Ranking minibinder mutants against a bacterial cytidine deaminase

The surface this binder covers on bacterial cytidine deaminase combines a helix rich in charged residues, the edge of a beta strand, part of another helix and the neighboring loops. The binder is a 69-residue minibinder whose third strand pairs with that strand edge.

Target sequence: MQIDQKNSNKPLINKLKDGEIKKILKFASDVAQNAYSPYSKFKVGACVLYEDGNAYTGCNVENASYGLTLCAERTAISSAIADGQKSKIVAIAIYSPNAKLCYPCGACRQWIAEFSKDASIIVENAEGKPQIFSIKELLPHTFEL

Starting binder sequence: SPARVELDDGGQYTLIADAPGYPVILIISADSKDEQRRIIRDDADYLKRRYDVTDDEIDDLLRQVDRLR

This is the structural model for those sequences.
Amino acid sequence: MQIDQKNSNKPLINKLKDGEIKKILKFASDVAQNAYSPYSKFKVGACVLYEDGNAYTGCNVENASYGLTLCAERTAISSAIADGQKSKIVAIAIYSPNAKLCYPCGACRQWIAEFSKDASIIVENAEGKPQIFSIKELLPHTFEL
Amino acid sequence: SPARVELDDGGQYTLIADAPGYPVILIISADSKDEQRRIIRDDADYLKRRYDVTDDEIDDLLRQVDRLR
Repeated sequence: MQIDQKNSNKPLINKLKDGEIKKILKFASDVAQNAYSPYSKFKVGACVLYEDGNAYTGCNVENASYGLTLCAERTAISSAIADGQKSKIVAIAIYSPNAKLCYPCGACRQWIAEFSKDASIIVENAEGKPQIFSIKELLPHTFEL
Repeated sequence: SPARVELDDGGQYTLIADAPGYPVILIISADSKDEQRRIIRDDADYLKRRYDVTDDEIDDLLRQVDRLR
């Protein structure tokens, strides 16, 4: 069966701007309040922005079996895939009301790397301002096996 | 919620819209009113198709941009 490409995405963002950064961080902050985190009490929200201007939110969803826990970044990216998103990730904002500089964990870095090698990772620094990293900047600095 | 344009404290104009029926958000910033008007005009068909924005709402977005500082 041949499927029409009804959802072709038009790139509307070729350079990430401060207005977009501020908004995706705000939406990450808003969705963090919905986190299901009864075990750690640690809430995380994420907002992933694509080249076509579409953004998707997600929050962490914990399970008593930690291997089944979904991080905020994965729920946001999964929502984008479910929407039929086909363009590139421009940026991912990650927010926690419980900590500043909320970096993605190793599993979530691998998830992000699956879909983009050059996405900007945006977190809130200690001064309450956006701070921007590439996925490469968040690699371990120790030896690798 | 309706499509809207906001001016931030850094002087950028940000178009925001929610898609009906799916939790996706449009977020596109411009450095000037002219740039944001161009985005709205050039991509009006996309806004109507993807975000269910009407012709009247396109006109209202352009008026919002004109009224901002």

Every complex described here is a model, and every binding outcome is a prediction drawn from such models, not a measurement. Each mutant is made from the best design so far, the incumbent, and compared with it.

1. The Pro23Arg mutant is predicted to keep about the affinity of the starting design. Proline in this binder loop only grazes the target's Ala55 and Tyr56, and arginine does no more. Elsewhere, the binder's Tyr46 gains contact with target Lys10, while its Asp9 and Glu35 lose salt bridges and its Ile28 leaves target Leu12. The starting design remains the incumbent.

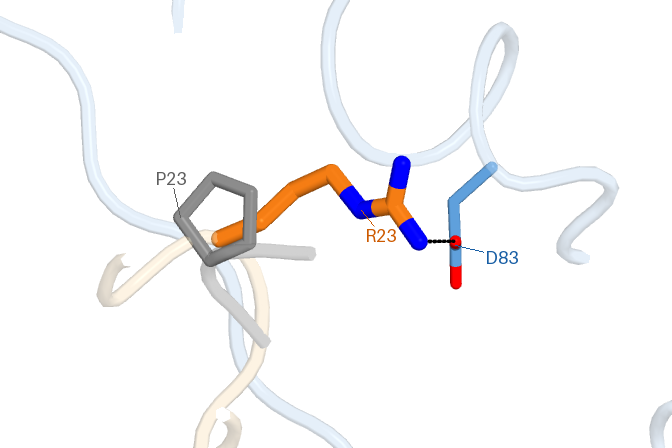
Pro23Arg is shown near target Asp83, with the old side chain in gray, the new one in orange and the target's residues in blue. Each close-up shows one of several predicted models, with close polar atoms joined by dashes; only those that persist from model to model count as bonds in the text.

2. The Asp43Asn edit boosts predicted affinity for the target. Aspartate, in the binder's first helix, lightly brushes target Lys10 and Leu12, and asparagine has no steady partner, so the contacts do not explain the gain. Because the edit keeps size nearly constant, removal of the negative charge may be what helps. Asn43 is carried forward.

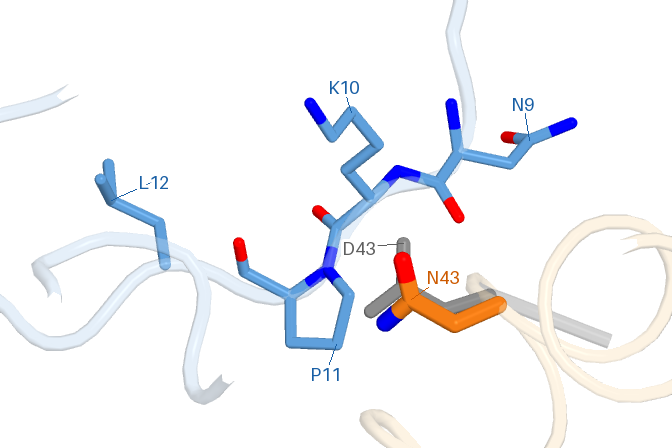
Asp43Asn is shown with target Asn9, Lys10, Pro11 and Leu12.

3. In the Val24Tyr mutant, the binder's modeled hold on the target is far weaker. Valine in this binder loop rests against target Asn54 and Tyr56, whereas the mutant cannot be placed reliably on the target. A large aromatic ring probably does not fit so close to the paired strands. Val24 stays.

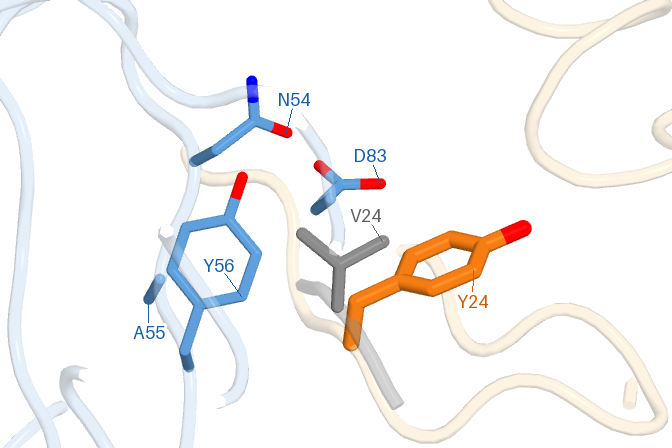
Val24Tyr is shown with target Asn54, Ala55, Tyr56 and Asp83.

4. For the Glu6Arg mutant, the interface is predicted to bind far worse. Glutamate on the binder's first strand forms a salt bridge with target Lys23, and with arginine no dependable complex emerges. Reversing the charge likely turns an attraction into a repulsion, and the incumbent keeps Glu6.

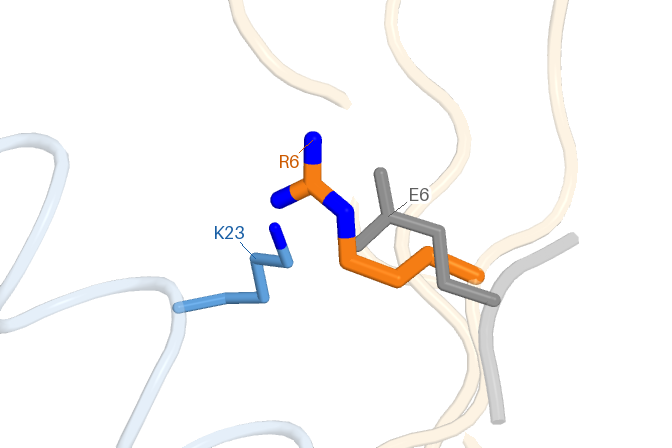
Glu6Arg is shown beside target Lys23, with the mutant laid onto the incumbent's pose.

5. The Gln12Glu mutant is expected to lose much of its affinity. Glutamine on the binder's second strand lies against target Lys17 and hydrogen bonds to the backbone of Asp18 and Gly19; the mutant's placement is uncertain. Glutamate has almost the same shape, but it cannot donate a hydrogen bond and brings negative charge near the target's Asp18 and Glu20. Either difference could account for the loss, and the edit is dropped.

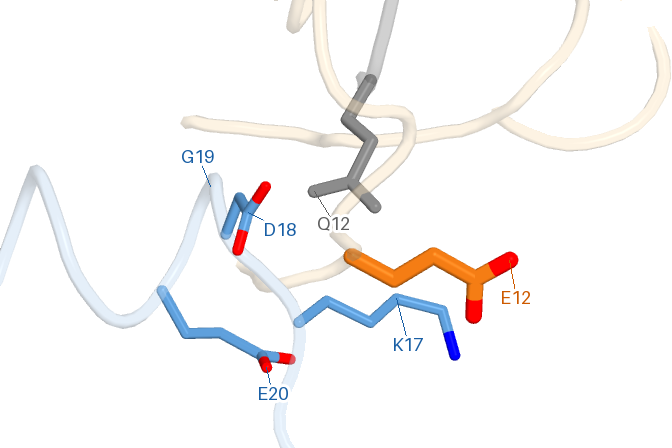
Gln12Glu is overlaid on the incumbent's pose, with target Lys17, Asp18, Gly19 and Glu20.

6. The Arg50Lys edit severely compromises predicted affinity. Arginine in the binder's first helix makes a salt bridge with target Asp83, and the lysine mutant has no well-defined binding position. Lysine keeps the charge but lacks the reach and broad hydrogen-bonding group of arginine, which suggests that charge alone is not enough in this incumbent. Arg50 is retained.

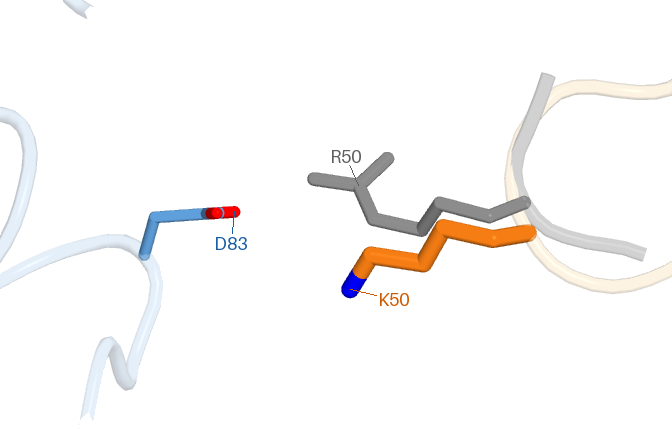
Arg50Lys is overlaid on the incumbent's pose, beside target Asp83.

7. In the Ile27Asp mutant, the binder's computed hold is far weaker. Isoleucine on the third strand nestles among target Glu20, Lys23, Phe27 and Ala55, while its backbone hydrogen bonds to that of target Gly53. With aspartate, the model offers no trustworthy arrangement. The likely cost is lost hydrophobic packing together with a charge partly cut off from water. The incumbent stands.

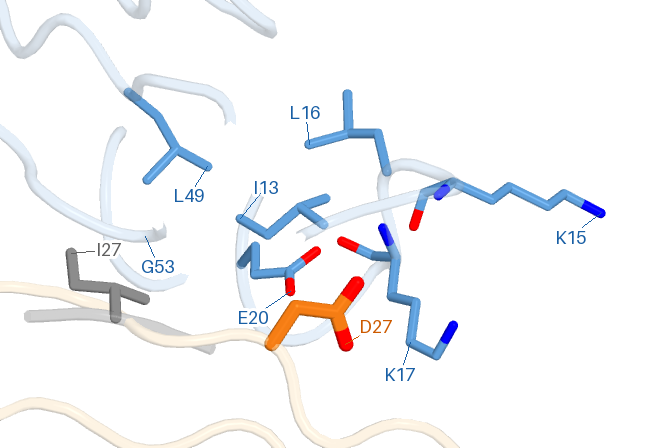
Ile27Asp is laid onto the incumbent's pose, among target residues including Lys17, Glu20, Leu49 and Gly53.

8. For the Tyr22Arg mutant, the interface is predicted to bind better. This binder loop tyrosine touches target Asp83 in the starting design but has no steady contact in the incumbent. Arginine forms a salt bridge with Asp83, and that pairing of opposite charges plausibly supplies the gain. Arg22 joins Asn43 in the new incumbent.

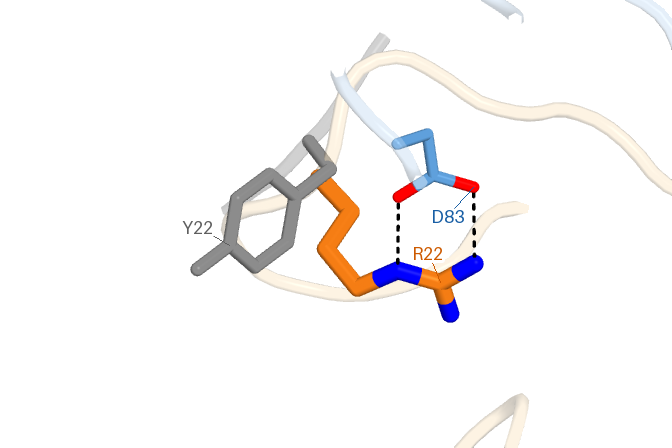
Tyr22Arg is shown with target Asp83.

9. The Ile27Lys mutant is predicted to lose a great deal of affinity. The isoleucine is still seated against target Glu20, Lys23, Phe27 and Ala55, and replacing it again leaves the complex unresolved. Since both negative and positive charges fare badly, this site appears to need a nonpolar side chain. Ile27 stays.

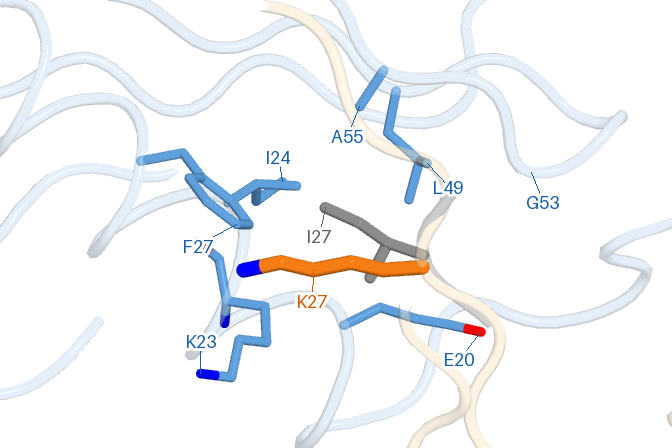
Ile27Lys is laid onto the incumbent's pose, among target residues including Glu20, Lys23, Phe27 and Ala55.

10. The Gln36Arg edit sharply compromises computed affinity. Glutamine in the binder's first helix makes no lasting contact with the target, yet the mutant cannot be positioned with confidence. The contacts leave this result unexplained, a reminder that a position without a partner is not always free to change. The edit is discarded.

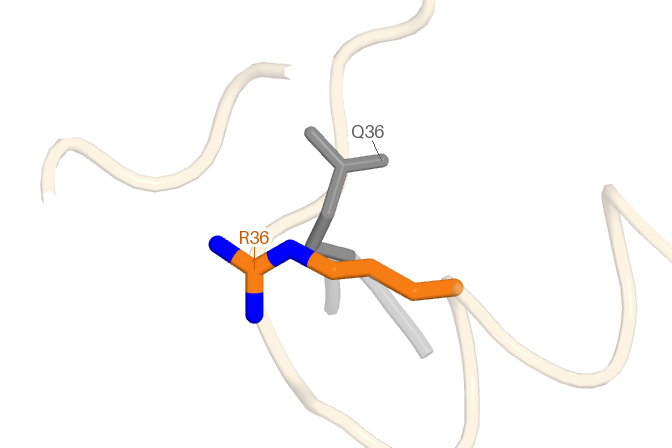
Gln36Arg is shown with no target residue close enough to draw.

11. In the Arg50Asn mutant, the binder's predicted hold is essentially unchanged. Arg50 now only skims target Asp83, and asparagine has no steady partner. The binder gains packing on target Ile3 and Leu12 and loses some on Lys10 and Pro11. The contrast with Arg50Lys may reflect the background: binder Arg22 now pairs with Asp83, perhaps making position 50 less important. The incumbent keeps Arg50.

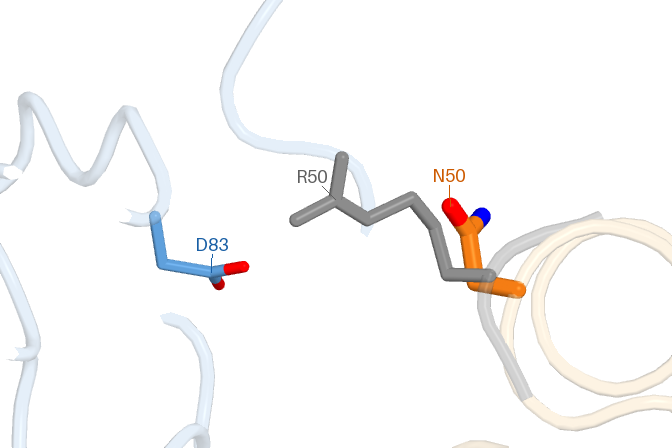
Arg50Asn is shown with target Asp83.

12. For the Val24Ser mutant, the modeled interface binds better. Serine preserves valine's contact with target Asn54 and Tyr56 and adds a hydrogen bond to Asn54. Nearby, binder Pro23 settles against target Tyr56 and Asp83, while binder Arg22 gives up its salt bridge. A small polar residue seems to suit this spot, where tyrosine appears too bulky. Ser24 is carried forward with Arg22 and Asn43.

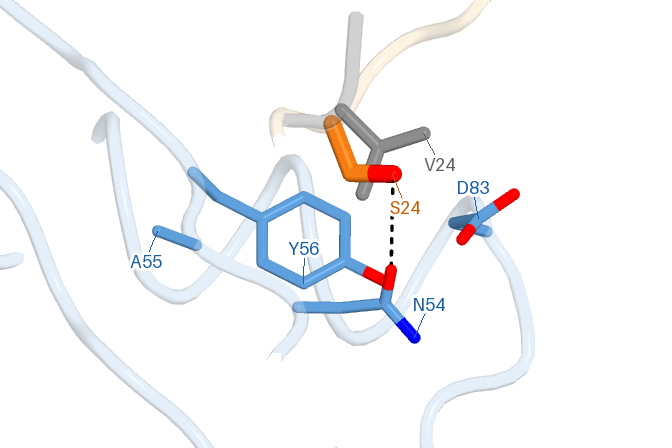
Val24Ser is shown with target Asn54, Ala55, Tyr56 and Asp83.

13. The Arg49Lys mutant is expected to keep roughly the incumbent's affinity. Neither side chain at this position in the binder's first helix engages the target consistently. With the charge conserved and no contact at stake, the swap probably changes little. The incumbent is unchanged.

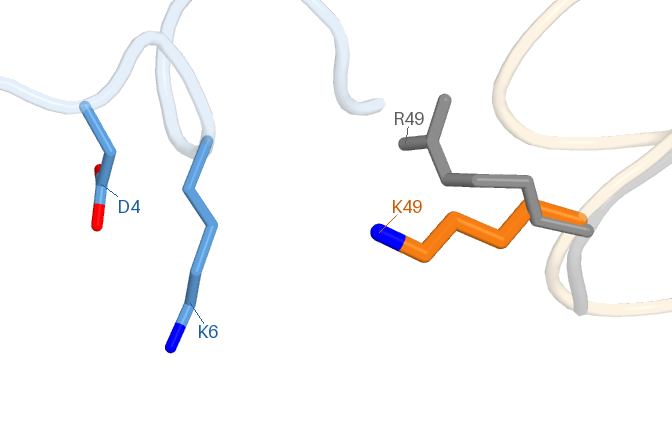
Arg49Lys is shown with target Asp4 and Lys6.

14. The Asn43Phe edit spares predicted affinity without improving it. In the current incumbent, the binder's Asn43 leans on target Lys10 and Pro11, whereas phenylalanine meets target Asp4. That such different neutral residues rank alike fits the idea that shedding aspartate's charge matters more here than shape. Asn43 remains.

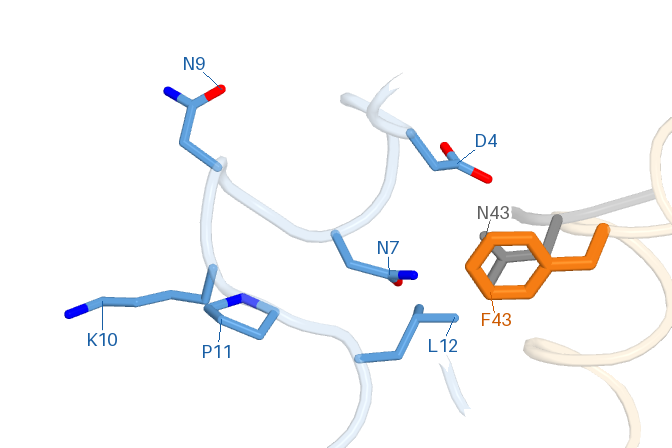
Asn43Phe is shown with target Asp4, Asn7, Asn9, Lys10, Pro11 and Leu12.

15. In the Ser29His mutant, the binder's hold is predicted to be far weaker. Serine on the third strand tucks against target Lys17, Gly19 and Glu20, with hydrogen bonds to both the side chain and backbone of Glu20. The histidine mutant yields no convincing bound structure. Its ring probably crowds this close-fitting site and disrupts those bonds, and Ser29 is kept.

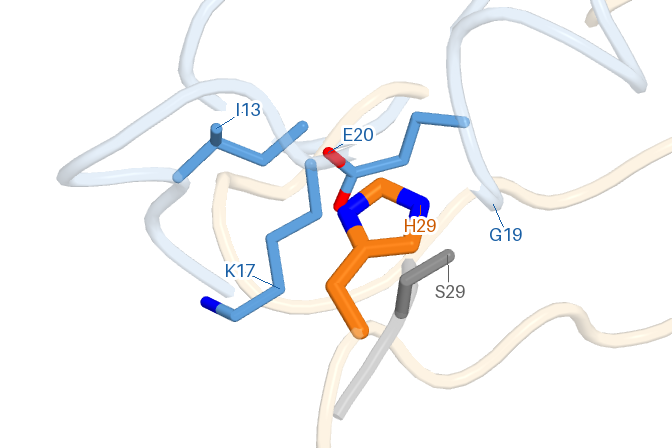
Ser29His is overlaid on the incumbent's pose, with target Ile13, Lys17, Gly19 and Glu20.

16. For the Ser24His mutant, the interface is computed to bind worse. Histidine still touches target Tyr56 but loses serine's packing and hydrogen bond with Asn54. The binder's Ile16 and Ile25 gain contacts, while its Pro23, Asp31 and Asn43 lose some. Together with the tyrosine result, this suggests that rings fit poorly at position 24. Ser24 stays.

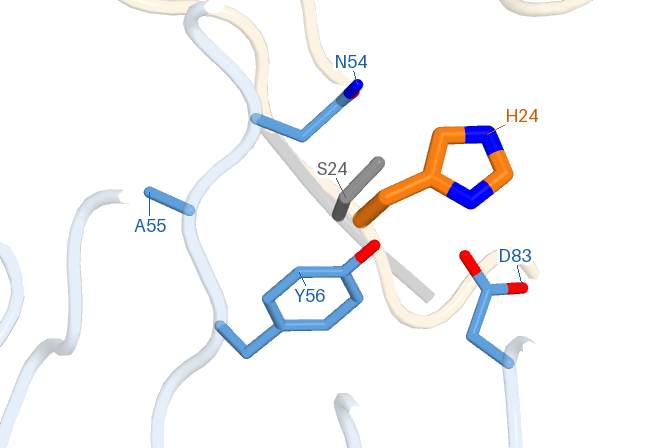
Ser24His is shown with target Asn54, Ala55, Tyr56 and Asp83.

17. The Ala17Val mutant is predicted to keep about the same affinity. Neither residue at this position on the binder's second strand has a steady target partner. Its neighbors Ile16 and Asp18 gain contact with target Phe27, while some packing on target Tyr56, Pro11 and Lys10 is lost, and these shifts may offset each other. The edit is not carried forward.

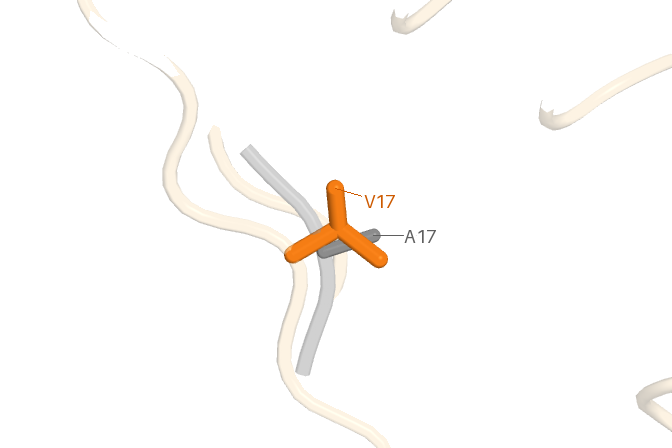
Ala17Val is shown with no target residue near enough to draw.

The best design overall is mutant 12, which carries Tyr22Arg, Val24Ser and Asp43Asn. It is predicted to bind far better than the starting design, and its interface is modeled with confidence.

Final binder sequence: SPARVELDDGGQYTLIADAPGRPSILIISADSKDEQRRIIRDNADYLKRRYDVTDDEIDDLLRQVDRLR

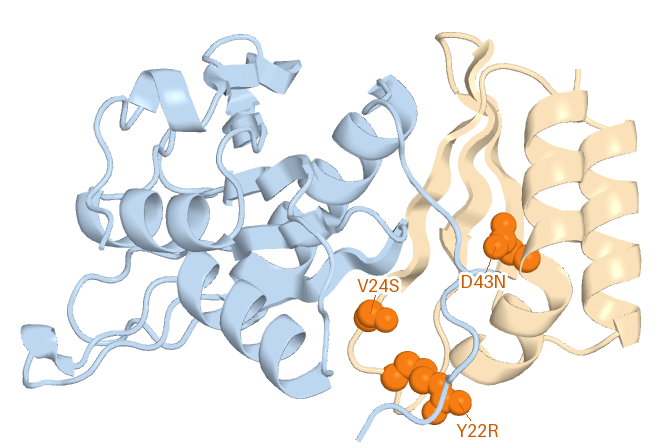
The whole final complex is shown with the target in pale blue, the binder in pale orange and the side chains that differ from the start as orange spheres.

For this target, the predictions favor a binder strand that pairs with the backbone of target Gly53 and Ala55 and sets nonpolar side chains, here Ile25 and Ile27, against target Phe27. Small hydrogen-bonding residues suit both ends of that stretch: binder Ser24 at target Asn54, and binder Ser29 at target Glu20. Along the charged helix, the binder's acidic Glu6 and Asp8 meet target Lys23 and Lys22, and the neutral amide of binder Gln12 meets the backbone of target Asp18 and Gly19. The binder's Tyr46 and Tyr51 add hydrogen bonds to target Asn54.

The predictions also favor an uncharged residue at binder position 43 and an arginine within reach of target Asp83. Either position 22 or position 50 can supply that salt bridge, and Arg50 does so in the final model. They disfavor a charge at binder position 27, rings at 24 or 29, a positive charge at 6 and a negative charge at 12. Lysine at 50, at least without Arg22, also fares poorly, as does arginine at 36, for reasons the contacts do not reveal.